# Shaping a nanobody interface on a DUF402 domain-containing protein

## The site and the starting point

The site on this target sets two chemical demands close together. Exposed hydrophobic side chains on its strands need to be covered by nonpolar surface, while the nearby acidic and basic residues need partners of opposite charge. A binder has to meet both demands without placing like charges together or forcing bulk into tight spots.

The target is a DUF402 domain-containing protein from Streptosporangiaceae, and the sequence shown may be one domain of it. The binder is a nanobody of 124 residues. Every structure and every ranking here is computed; nothing has been measured.

Target sequence: MHKRFEAGETAVRRHVWQGKVWSAVPYRVIQDTDEYLVVAGWPGLRGLISTTWISAVANDGGGRDRAIRELASGEWELGWYAWRNTVVRSWYGIDSYFTVRQFFDADNRPLSWYVDFDLPKQRTHLGIDTLDLMLDLVAEPDLSQYRWKDEDEYRQARRLGLISDRDHRHIDAARTEVVAMIERREGPFAHDWTPLRHESWREPTLTDEFNIS

Starting nanobody sequence: QVKLEESGGGLVQAGGSLRLSCAASERRLSLYDRAWFRQAPGAEREFVAVIDFLGVFTYYADSVKGRFTISRDNAKVTVYLQMNNLKREDTAVYFCAVISDFGGNPKKRPPDYWGQGTQVTVSS

Here is the predicted structure of the unmutated complex.
């Protein structure tokens, strides 16, 4: 049985494929329950992710399809990435095929909702493991409008074997569930979580277990 | 149905400035990335600038870096292009575009919607 985190502690979210780490990001814990983990992140956080993904982001997204192919092949290198743009609050449903994020600007004004579709989370001694399945939903702060994002990358991930037929069926059900929750203002979309950062909280960092050569 | 209405074009002296605006007809387009492209006479349409739906990430063509600034106002569903220190080479029709995935591969995903364009002419 893995530990439950207290508010203000560090939990590391990893994306893992076939035992190999694709990304690792330290987050500040807001709340940890049996059903979900709520964390916060802000500019200045440093994490690890595929160097090809980092390069794709720097070059207007060109090369993301190569990064997805590298993930499927099991061959990638990790590099440091700095989070520089937004404050984020993330709700990780432990048994859910989705994660609900809310982005804020530096003045804590809400920018959007962002739903990642991912695997159910595996608790670890450092935090949680999952895998982003490339499909997203984005919504306005007032939830009045939403749209699907990156469906072509989801289809590519399917073709490459990253997403099984079983997981695909669960994702299809999760799509319906998320839309219903948005329309009814339920679940993670009903919560008004407390301020994103306490003055005494220090920037979370990755542990020595994530040394990069 | 989707309409992108560009404005702010016109005639300007070299070294001058213009600000282009592009208003979208539908509220949902506030959740999309927005871009500017341009087309000079006899040339292919070329990328100028893009801004993501959050208003946080921007990219510019090398030819305009440091002179042009893209921004957006999601309340008005409007994107802007501030063009400073204009050169004769900037003369073109400027098109606003909606991109469903700024972070994707633009070579494989052309813009979903285009405006009709606004003329910018830089003299002398």
């Amino acid at each position: 049985m893995h530990k439950r985190f207290e508010a203000g502690e560090t939990a590391v979210r990893r994306h893992v494929w076939q035992g190999k780490v694709w990304s690792a990001v330290p987050y500040r814990v807001i709340q940890d329950t049996d059903e979900y983990l709520v964390v916060a992140g802000w500019p200045g956080l440093r994490g690890l992710i595929s160097t090809t993904w980092i390069s794709a982001v720097a070059n207007d997204g060109g090369g993301r399809d190569r990064a997805i192919r590298e993930l499927a092949s099991g061959e990638w290198e990790l590099g440091w990435y700095a989070w520089r743009n937004t404050v984020v609050r993330s709700w990780y449903g432990i048994d859910s095929y989705f994660t609900v994020r809310q982005f804020f600007d530096a003045d804590n004004r809400p920018l959007s909702w962002y739903v990642d579709f991912d695997l159910p989370k595996q608790r670890t001694h450092l935090g949680i493991d999952t895998l982003d399945l490339m499909l997203d939903l984005v919504a306005e702060p007032d939830l009045s409008q939403y749209r699907w994002k990156d469906e072509d990358e989801y289809r590519q991930a399917r073709r490459l074997g990253l997403i099984s037929d079983r997981d695909h069926r669960h994702i299809d059900a999760a799509r319906t569930e998320v839309v219903a929750m948005i329309e009814r203002r339920e679940g993670p979309f009903a919560h008004d979580w407390t301020p994103l950062r306490h003055e005494s909280w220090r920037e979370p960092t990755l542990t020595d277990e994530f040394n990069i050569s | 149905q989707v309409k992108l209405e560009e404005s702010g074009g016109g005639l300007v002296q070299a070294g001058g400035s213009l600000r282009l605006s592009c208003a979208a007809s539908e509220r949902r387009l506030s959740l999309y990335d927005r871009a500017w492209f341009r087309q000079a006479p006899g040339a292919e349409r070329e990328f100028v600038a893009v801004i993501d739906f959050l208003g946080v990430f921007t990219y510019y063509a090398d030819s305009v870096k440091g002179r042009f600034t893209i921004s957006r106002d999601n309340a008005k569903v409007t994107v802007y292009l501030q063009m400073n220190n204009l050169k004769r080479e900037d003369t073109a029709v400027y098109f606003c575009a909606v991109i469903s995935d700024f972070g994707g591969n633009p070579k494989k995903r052309p813009p979903d919607y285009w405006g009709q364009g606004t003329q910018v002419t830089v003299s002398s």

Residues are numbered sequentially along each chain, not by an antibody scheme. On the target, Phe103, Leu111 and Val138 supply hydrophobic surface. Asp65, Glu140, Asp150, Asp152 and Glu153 supply negative charge, and Arg64, Arg147 and Lys149 supply positive charge. In the starting model, binder CDR1 lies along target residues 138–147, CDR2 covers the hydrophobic strands, and CDR3 reaches the acidic residues.

Each step alters the parent sequence, which is replaced only when a variant ranks higher.

## Step 1: p.Tyr32Gln

Binder Tyr32, in CDR1, packs against target Arg147. The substitution p.Tyr32Gln keeps a polar group but removes the aromatic ring. The variant ranks far worse, and the parent sequence stays. The model gives no dependable placement for Gln32, so its contacts cannot be read. Loss of the aromatic surface facing Arg147 is a plausible cause.

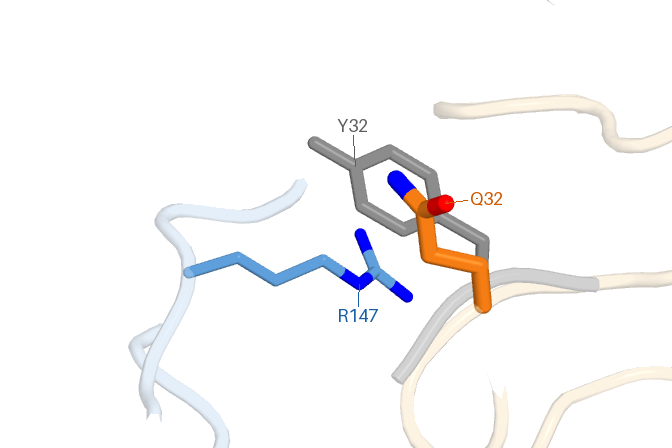
Close-up of p.Tyr32Gln, with the old side chain in gray, the new one in orange and target residue Arg147 in blue. Dashes in these pictures mark polar contacts in a single prediction; the text follows the consensus of the predictions, so the two can differ.

## Step 2: p.Gly103Arg

Gly103, in CDR3, has no side chain, and its backbone hydrogen-bonds to target Arg64. The substitution p.Gly103Arg adds a long, positively charged side chain. It ranks better than the parent sequence and replaces it. Arg103 itself makes only marginal contact with Val57, Gly61 and Arg64. Elsewhere, binder Ser100 gains a hydrogen bond to Arg147, and binder Arg109 adds a salt bridge with Asp150. The direct contacts do not fully explain the gain, though added positive charge probably suits this acidic neighborhood.

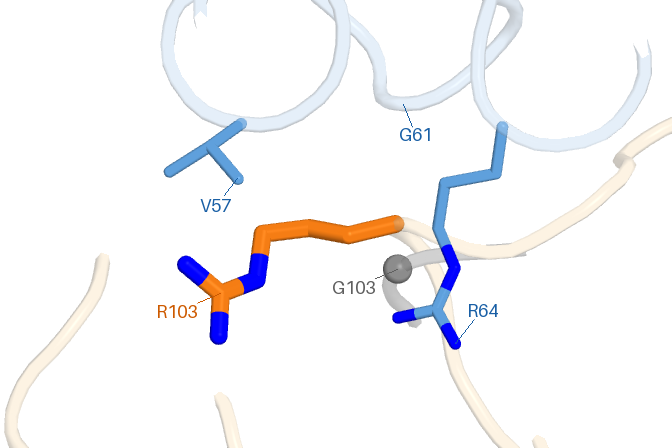
Close-up of p.Gly103Arg, with target residues Val57, Gly61 and Arg64.

## Step 3: p.Phe53Tyr

Phe53, in CDR2, packs on target Tyr114 and Val138. The substitution p.Phe53Tyr keeps the ring and adds a hydroxyl group. The ranking is essentially unchanged, so the parent sequence keeps Phe53. Tyr53 hydrogen-bonds to Ser112 and still packs on Val138, but its contact with Tyr114 is gone. The polar gain and the lost packing may roughly cancel.

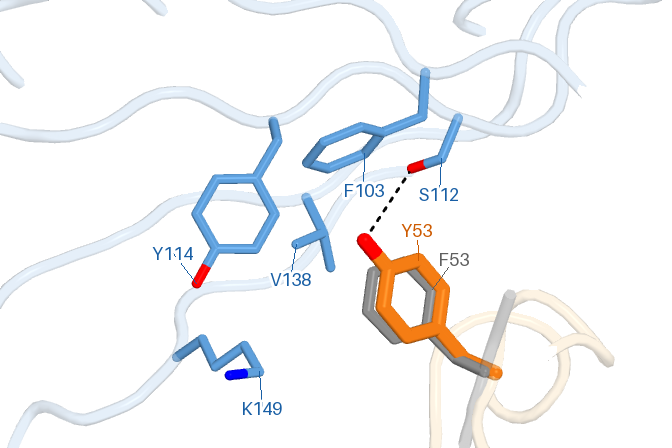
Close-up of p.Phe53Tyr, with target residues Phe103, Ser112, Tyr114, Val138 and Lys149.

## Step 4: p.Tyr32Phe/p.Arg103Gly

Two substitutions are made together. Tyr32 packs on Arg147, and Arg103 lies loosely near Val57, Gly61 and Arg64. The pair is expected to reduce affinity, and the parent sequence is retained. Phe32 still packs on Arg147, while Gly103 recovers its backbone hydrogen bond to Arg64. The Ser100 bond to Arg147 and the Arg109 salt bridge with Asp150 both disappear. Removing positive charge at 103 is a likely contributor, but the pairing leaves the cost of losing the Tyr32 hydroxyl unknown.

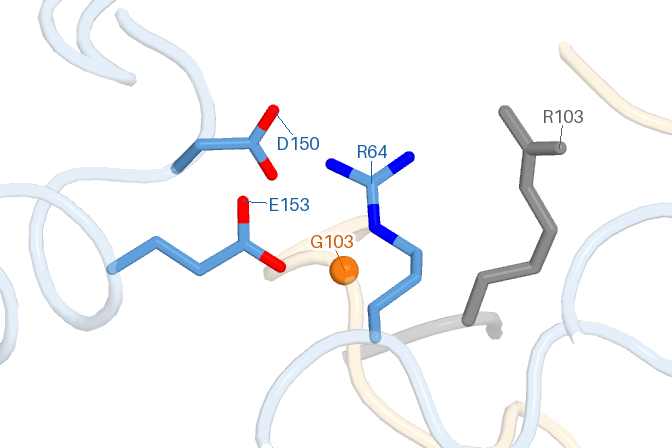
Close-up of p.Arg103Gly, with the old binder laid onto the new pose and target residues Arg64, Asp150 and Glu153.

## Step 5: p.Arg109Ile

Arg109, in CDR3, forms salt bridges with target Asp150 and Asp152. The substitution p.Arg109Ile replaces its charge with a nonpolar side chain. The variant ranks worse and is not carried forward. Ile109 has no steady contact with the target, and the salt bridge between binder Lys108 and target Asp65 is also lost. The simplest inference is that a neutral side chain cannot satisfy the two aspartates.

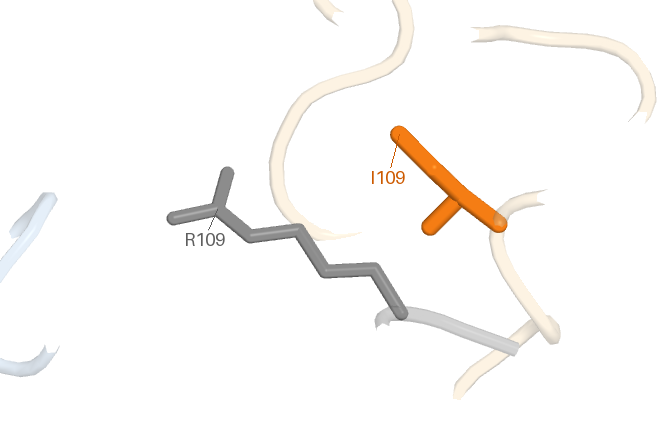
Close-up of p.Arg109Ile, with the old binder laid onto the new pose and no target residue close enough to be drawn.

## Step 6: p.Phe57Asn/p.Arg103Lys

Phe57, in CDR2, packs on target Asn85, and Arg103 still makes only loose contact. Changed together, they rank higher than the parent sequence, and the double variant replaces it. Asn57 hydrogen-bonds to Arg84. Lys103 forms salt bridges with Asp150, Asp152 and Glu153, despite lying near the like-charged Arg64. Binder Asp101 also gains a salt bridge with Arg147, whereas Leu54 loses its packing on Leu111 and Lys108 its salt bridge with Asp65. The new charge pairs at 103 offer a reasonable explanation, but the contribution of Asn57 is not isolated.

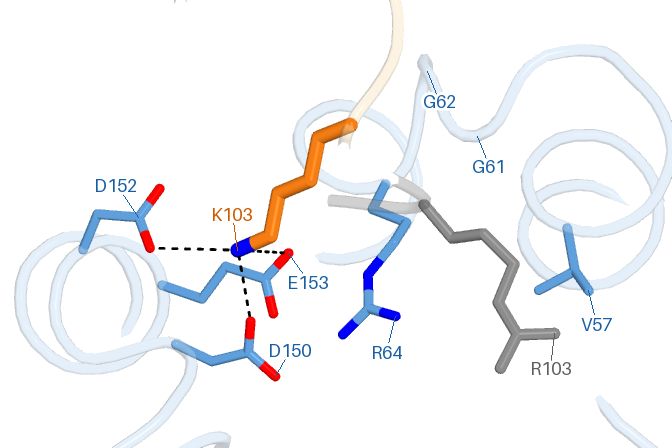
Close-up of p.Arg103Lys, with target residues Val57, Gly61, Gly62, Arg64, Asp150, Asp152 and Glu153.

## Step 7: p.Phe53Tyr/p.Val56Phe

Phe53 now packs on Tyr114, Val138 and Lys149, while its CDR2 neighbor Val56 packs on Asn85. The double substitution is expected to enhance affinity and becomes the parent sequence. Tyr53 hydrogen-bonds to Ser112 and packs on Val138. Phe56 spans Asn85, Thr86 and Leu111, and Leu54 regains its contact with Leu111. Larger hydrophobic coverage from Phe56 may drive the gain, since p.Phe53Tyr alone made little difference in an earlier parent. That comparison is suggestive, not proof.

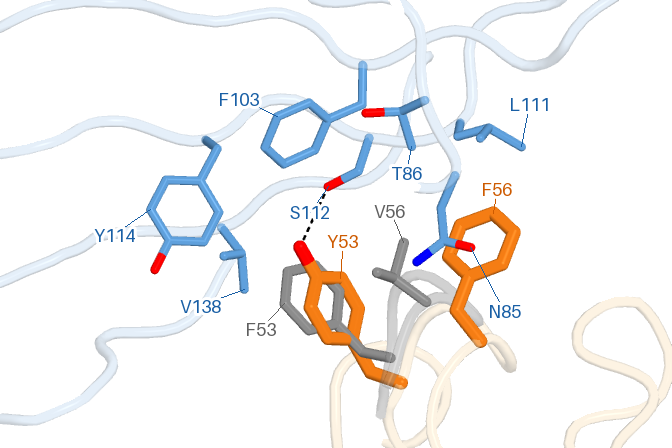
Close-up of p.Phe53Tyr/p.Val56Phe, with target residues Asn85, Thr86, Phe103, Leu111, Ser112, Tyr114 and Val138.

## Step 8: p.Arg27Gly/p.Leu31Gly

Both substitutions remove CDR1 side chains. Arg27 forms a salt bridge with target Glu140. Leu31 packs along Val138, Ala139, Glu140, Gln145, Tyr146 and Arg147, and its backbone hydrogen-bonds to Arg147. The variant ranks far lower, leaving the parent sequence in place. Gly27 has no steady contact, and Gly31 keeps only the backbone bond. Binder Asp101 also loses its salt bridge with Arg147. Loss of the broad leucine packing and of a charge pair probably both matter, but their shares cannot be separated.

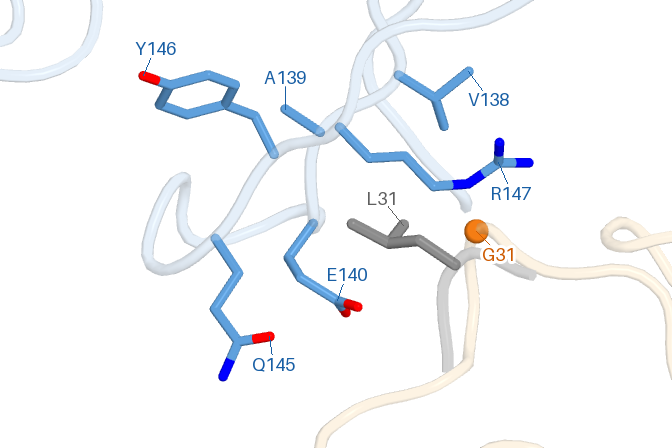
Close-up of p.Leu31Gly, with target residues Val138, Ala139, Glu140, Gln145, Tyr146 and Arg147.

## Step 9: p.Arg28Gln

Arg28, in CDR1, packs on target Gln145. The substitution p.Arg28Gln removes its charge but keeps a polar side chain. It ranks level with the parent sequence, which is kept. The Gln28 side chain hydrogen-bonds to the backbone of Tyr146, while the Lys108 salt bridge with Asp65 is lost. Arg28 has no acidic partner in the parent model, which may be why its charge is dispensable.

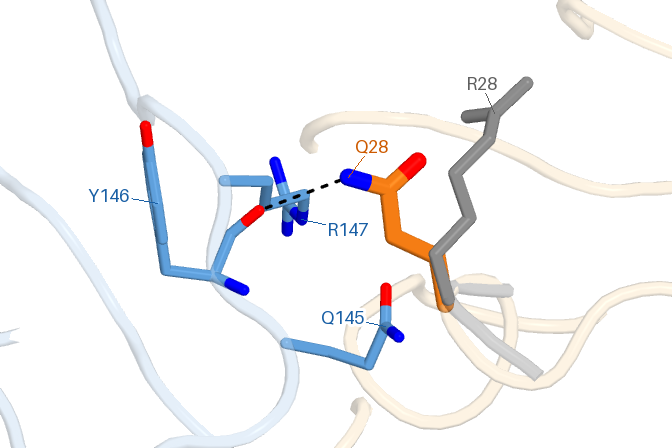
Close-up of p.Arg28Gln, with target residues Gln145, Tyr146 and Arg147.

## Step 10: p.Ser30Lys/p.Arg34Met

Ser30 hydrogen-bonds to target Glu140, whereas Arg34 has no steady target contact. Changing both leaves the ranking about where it was, so neither substitution is carried forward. Lys30 forms a salt bridge with Glu140, Met34 remains without contact, and Lys108 again loses its salt bridge with Asp65. Since Arg27 already pairs with Glu140, a second positive charge there may add little.

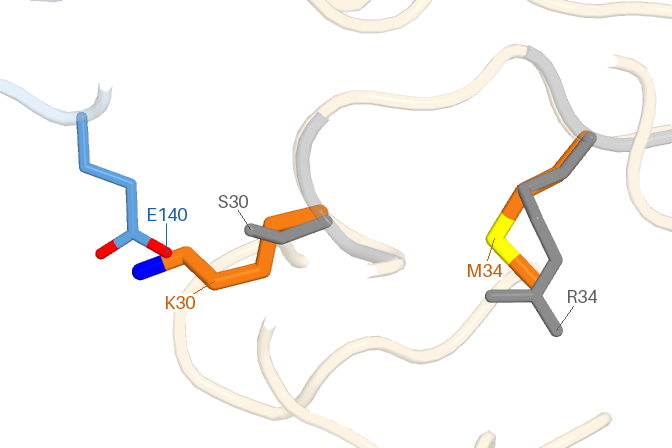
Close-up of p.Ser30Lys/p.Arg34Met, with target residue Glu140.

## Step 11: p.Gly104Leu

Gly104, in CDR3, forms a backbone-to-backbone hydrogen bond with target Asp60. The substitution p.Gly104Leu introduces a bulky nonpolar side chain. It ranks below the parent sequence, which remains unchanged. Leu104 only grazes Asp60 and Gly61, and the hydrogen bond is gone. Asp101 also loses its salt bridge with Arg147 and its packing on Lys149 and Asp150. The added bulk probably disturbs a close backbone approach.

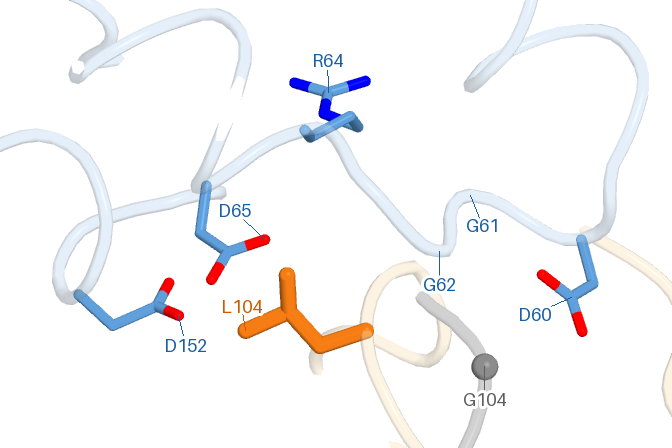
Close-up of p.Gly104Leu, with target residues Asp60, Gly61, Gly62, Arg64, Asp65 and Asp152.

## Step 12: p.Leu31Trp/p.Asp101Arg

Leu31 provides the broad CDR1 packing described in step 8. Asp101, in CDR3, forms salt bridges with target Arg147 and Lys149, although it also lies near Asp150 and Asp152. The combined substitutions rank far worse, and the parent sequence stands. Neither new side chain has a reliable modelled placement, so no new contacts can be assigned. Reversing the charge at 101 would put Arg101 at odds with Arg147 and Lys149, but the larger Trp31 could also be responsible.

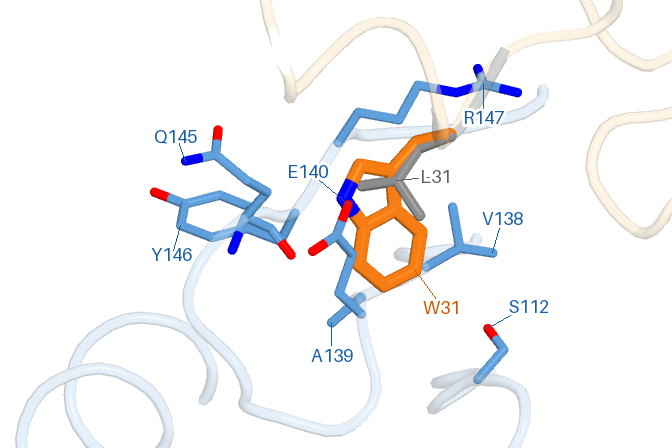
Close-up of p.Leu31Trp, with the variant laid onto the earlier design's pose and target residues Ser112, Val138, Ala139, Glu140, Gln145, Tyr146 and Arg147.

## Step 13: p.Phe56Leu/p.Phe102His

Phe56 packs on target Asn85, Thr86 and Leu111, and Phe102, in CDR3, packs on Asp60. Together, the substitutions are expected to reduce affinity; the parent sequence keeps both phenylalanines. Leu56 touches only Asn85. His102 still packs on Asp60 and adds a hydrogen bond to it, but Lys103 loses a backbone bond with Gly62. The smaller side chain at 56 likely gives up useful coverage, though the effect of His102 is not separated.

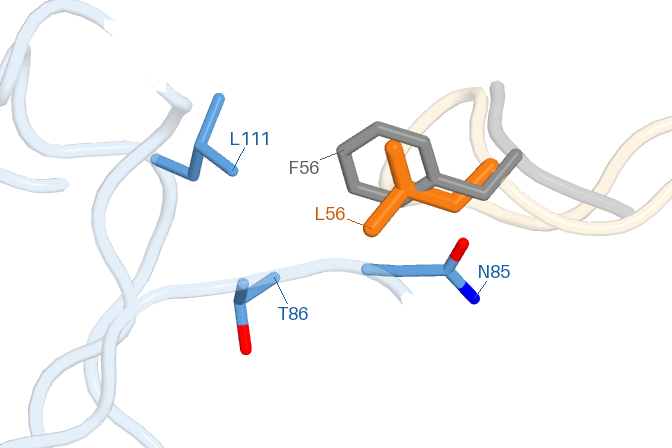
Close-up of p.Phe56Leu, with target residues Asn85, Thr86 and Leu111.

## Step 14: p.Gly104Asn/p.Lys108Leu

Gly104 makes its backbone bond with Asp60, and Lys108 forms a salt bridge with Asp65. The double variant ranks worse, so the parent sequence persists. Asn104 makes slight contact with Gly61, Gly62, Arg64, Asp152 and Glu153, while Leu108 has no steady target contact. Asp101 again loses its salt bridge with Arg147. As with Leu104, a side chain larger than glycine's may be poorly accommodated, but the substitution at 108 prevents a firm assignment.

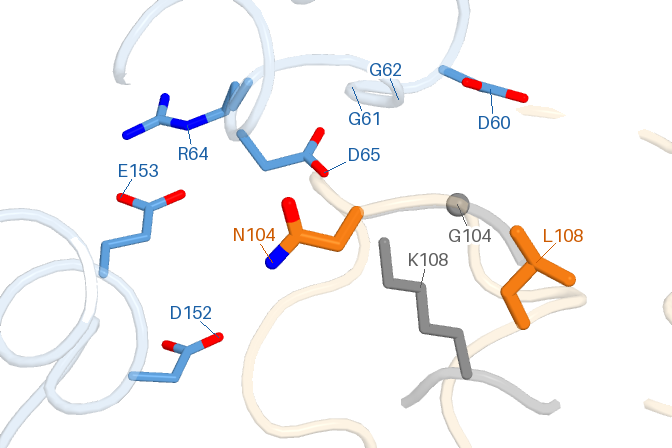
Close-up of p.Gly104Asn/p.Lys108Leu, with target residues Asp60, Gly61, Gly62, Arg64, Asp65, Asp152 and Glu153.

## Step 15: p.Arg28Leu/p.Lys103Gly

Arg28 packs on Gln145, while Lys103 forms salt bridges with Asp150, Asp152 and Glu153. The pair ranks lower than the parent sequence and is not adopted. Leu28 still packs on Gln145. Gly103 retains only faint contact with Gly61, Gly62, Arg64 and Glu153, and Asp101 loses its salt bridge with Arg147. Loss of the positive charge at 103 is the likelier reason, although Leu28 may contribute.

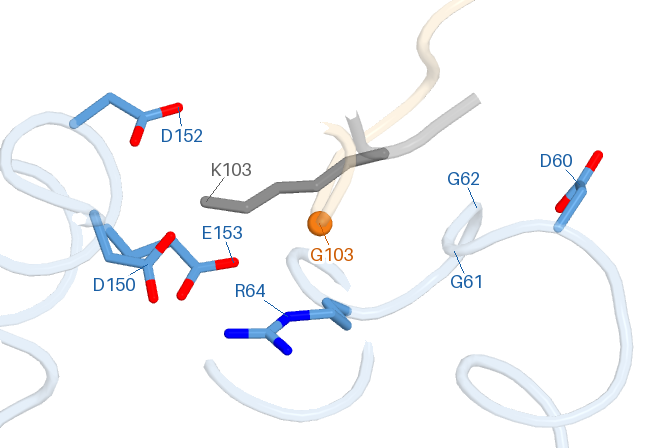
Close-up of p.Lys103Gly, with target residues Asp60, Gly61, Gly62, Arg64, Asp150, Asp152 and Glu153.

## The highest-ranked sequence

The sequence adopted at step 7 remains the overall best. It carries p.Phe53Tyr/p.Val56Phe/p.Phe57Asn/p.Gly103Lys relative to the start, ranks far better than it, and has a confidently predicted interface.

Final nanobody sequence: QVKLEESGGGLVQAGGSLRLSCAASERRLSLYDRAWFRQAPGAEREFVAVIDYLGFNTYYADSVKGRFTISRDNAKVTVYLQMNNLKREDTAVYFCAVISDFKGNPKKRPPDYWGQGTQVTVSS

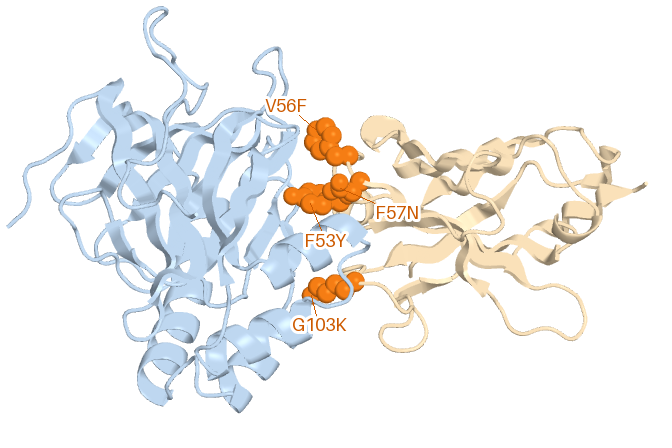
The whole final complex, with the target in pale blue, the binder in pale orange and the side chains that differ from the start as orange spheres.

## What this target wants from a binder

The predictions favor a nonpolar CDR1 and CDR2 surface flanked by well-matched charges. Position 32 favors an aromatic side chain: glutamine alone ranks far worse, while phenylalanine was tested only alongside another change. Leucine at 31 appears well sized, since glycine and tryptophan both accompany large losses, each in a double variant. At 56, phenylalanine looks preferable to valine or leucine, again with paired changes limiting certainty. Position 53 accepts phenylalanine or tyrosine.

In CDR3, position 103 favors a positive charge facing Asp150, Asp152 and Glu153. Arginine alone improves on glycine, and both returns to glycine, made with other changes, rank worse. Arg109 should keep its charge near Asp150 and Asp152. Asp101 appears useful opposite Arg147 and Lys149: its salt bridge with Arg147 is lost in several lower-ranked variants, though never as the only change. Gly104 is best left small.

Other positions are more forgiving. Arg28 can become glutamine, and the joint change of Ser30 to lysine and Arg34 to methionine is neutral. The Lys108 salt bridge with Asp65 disappears in both of those steps without a change in rank, so it seems less critical. The main things to avoid are removing CDR1 packing, neutralizing the positive charges that face the acidic cluster, and adding bulk at 104.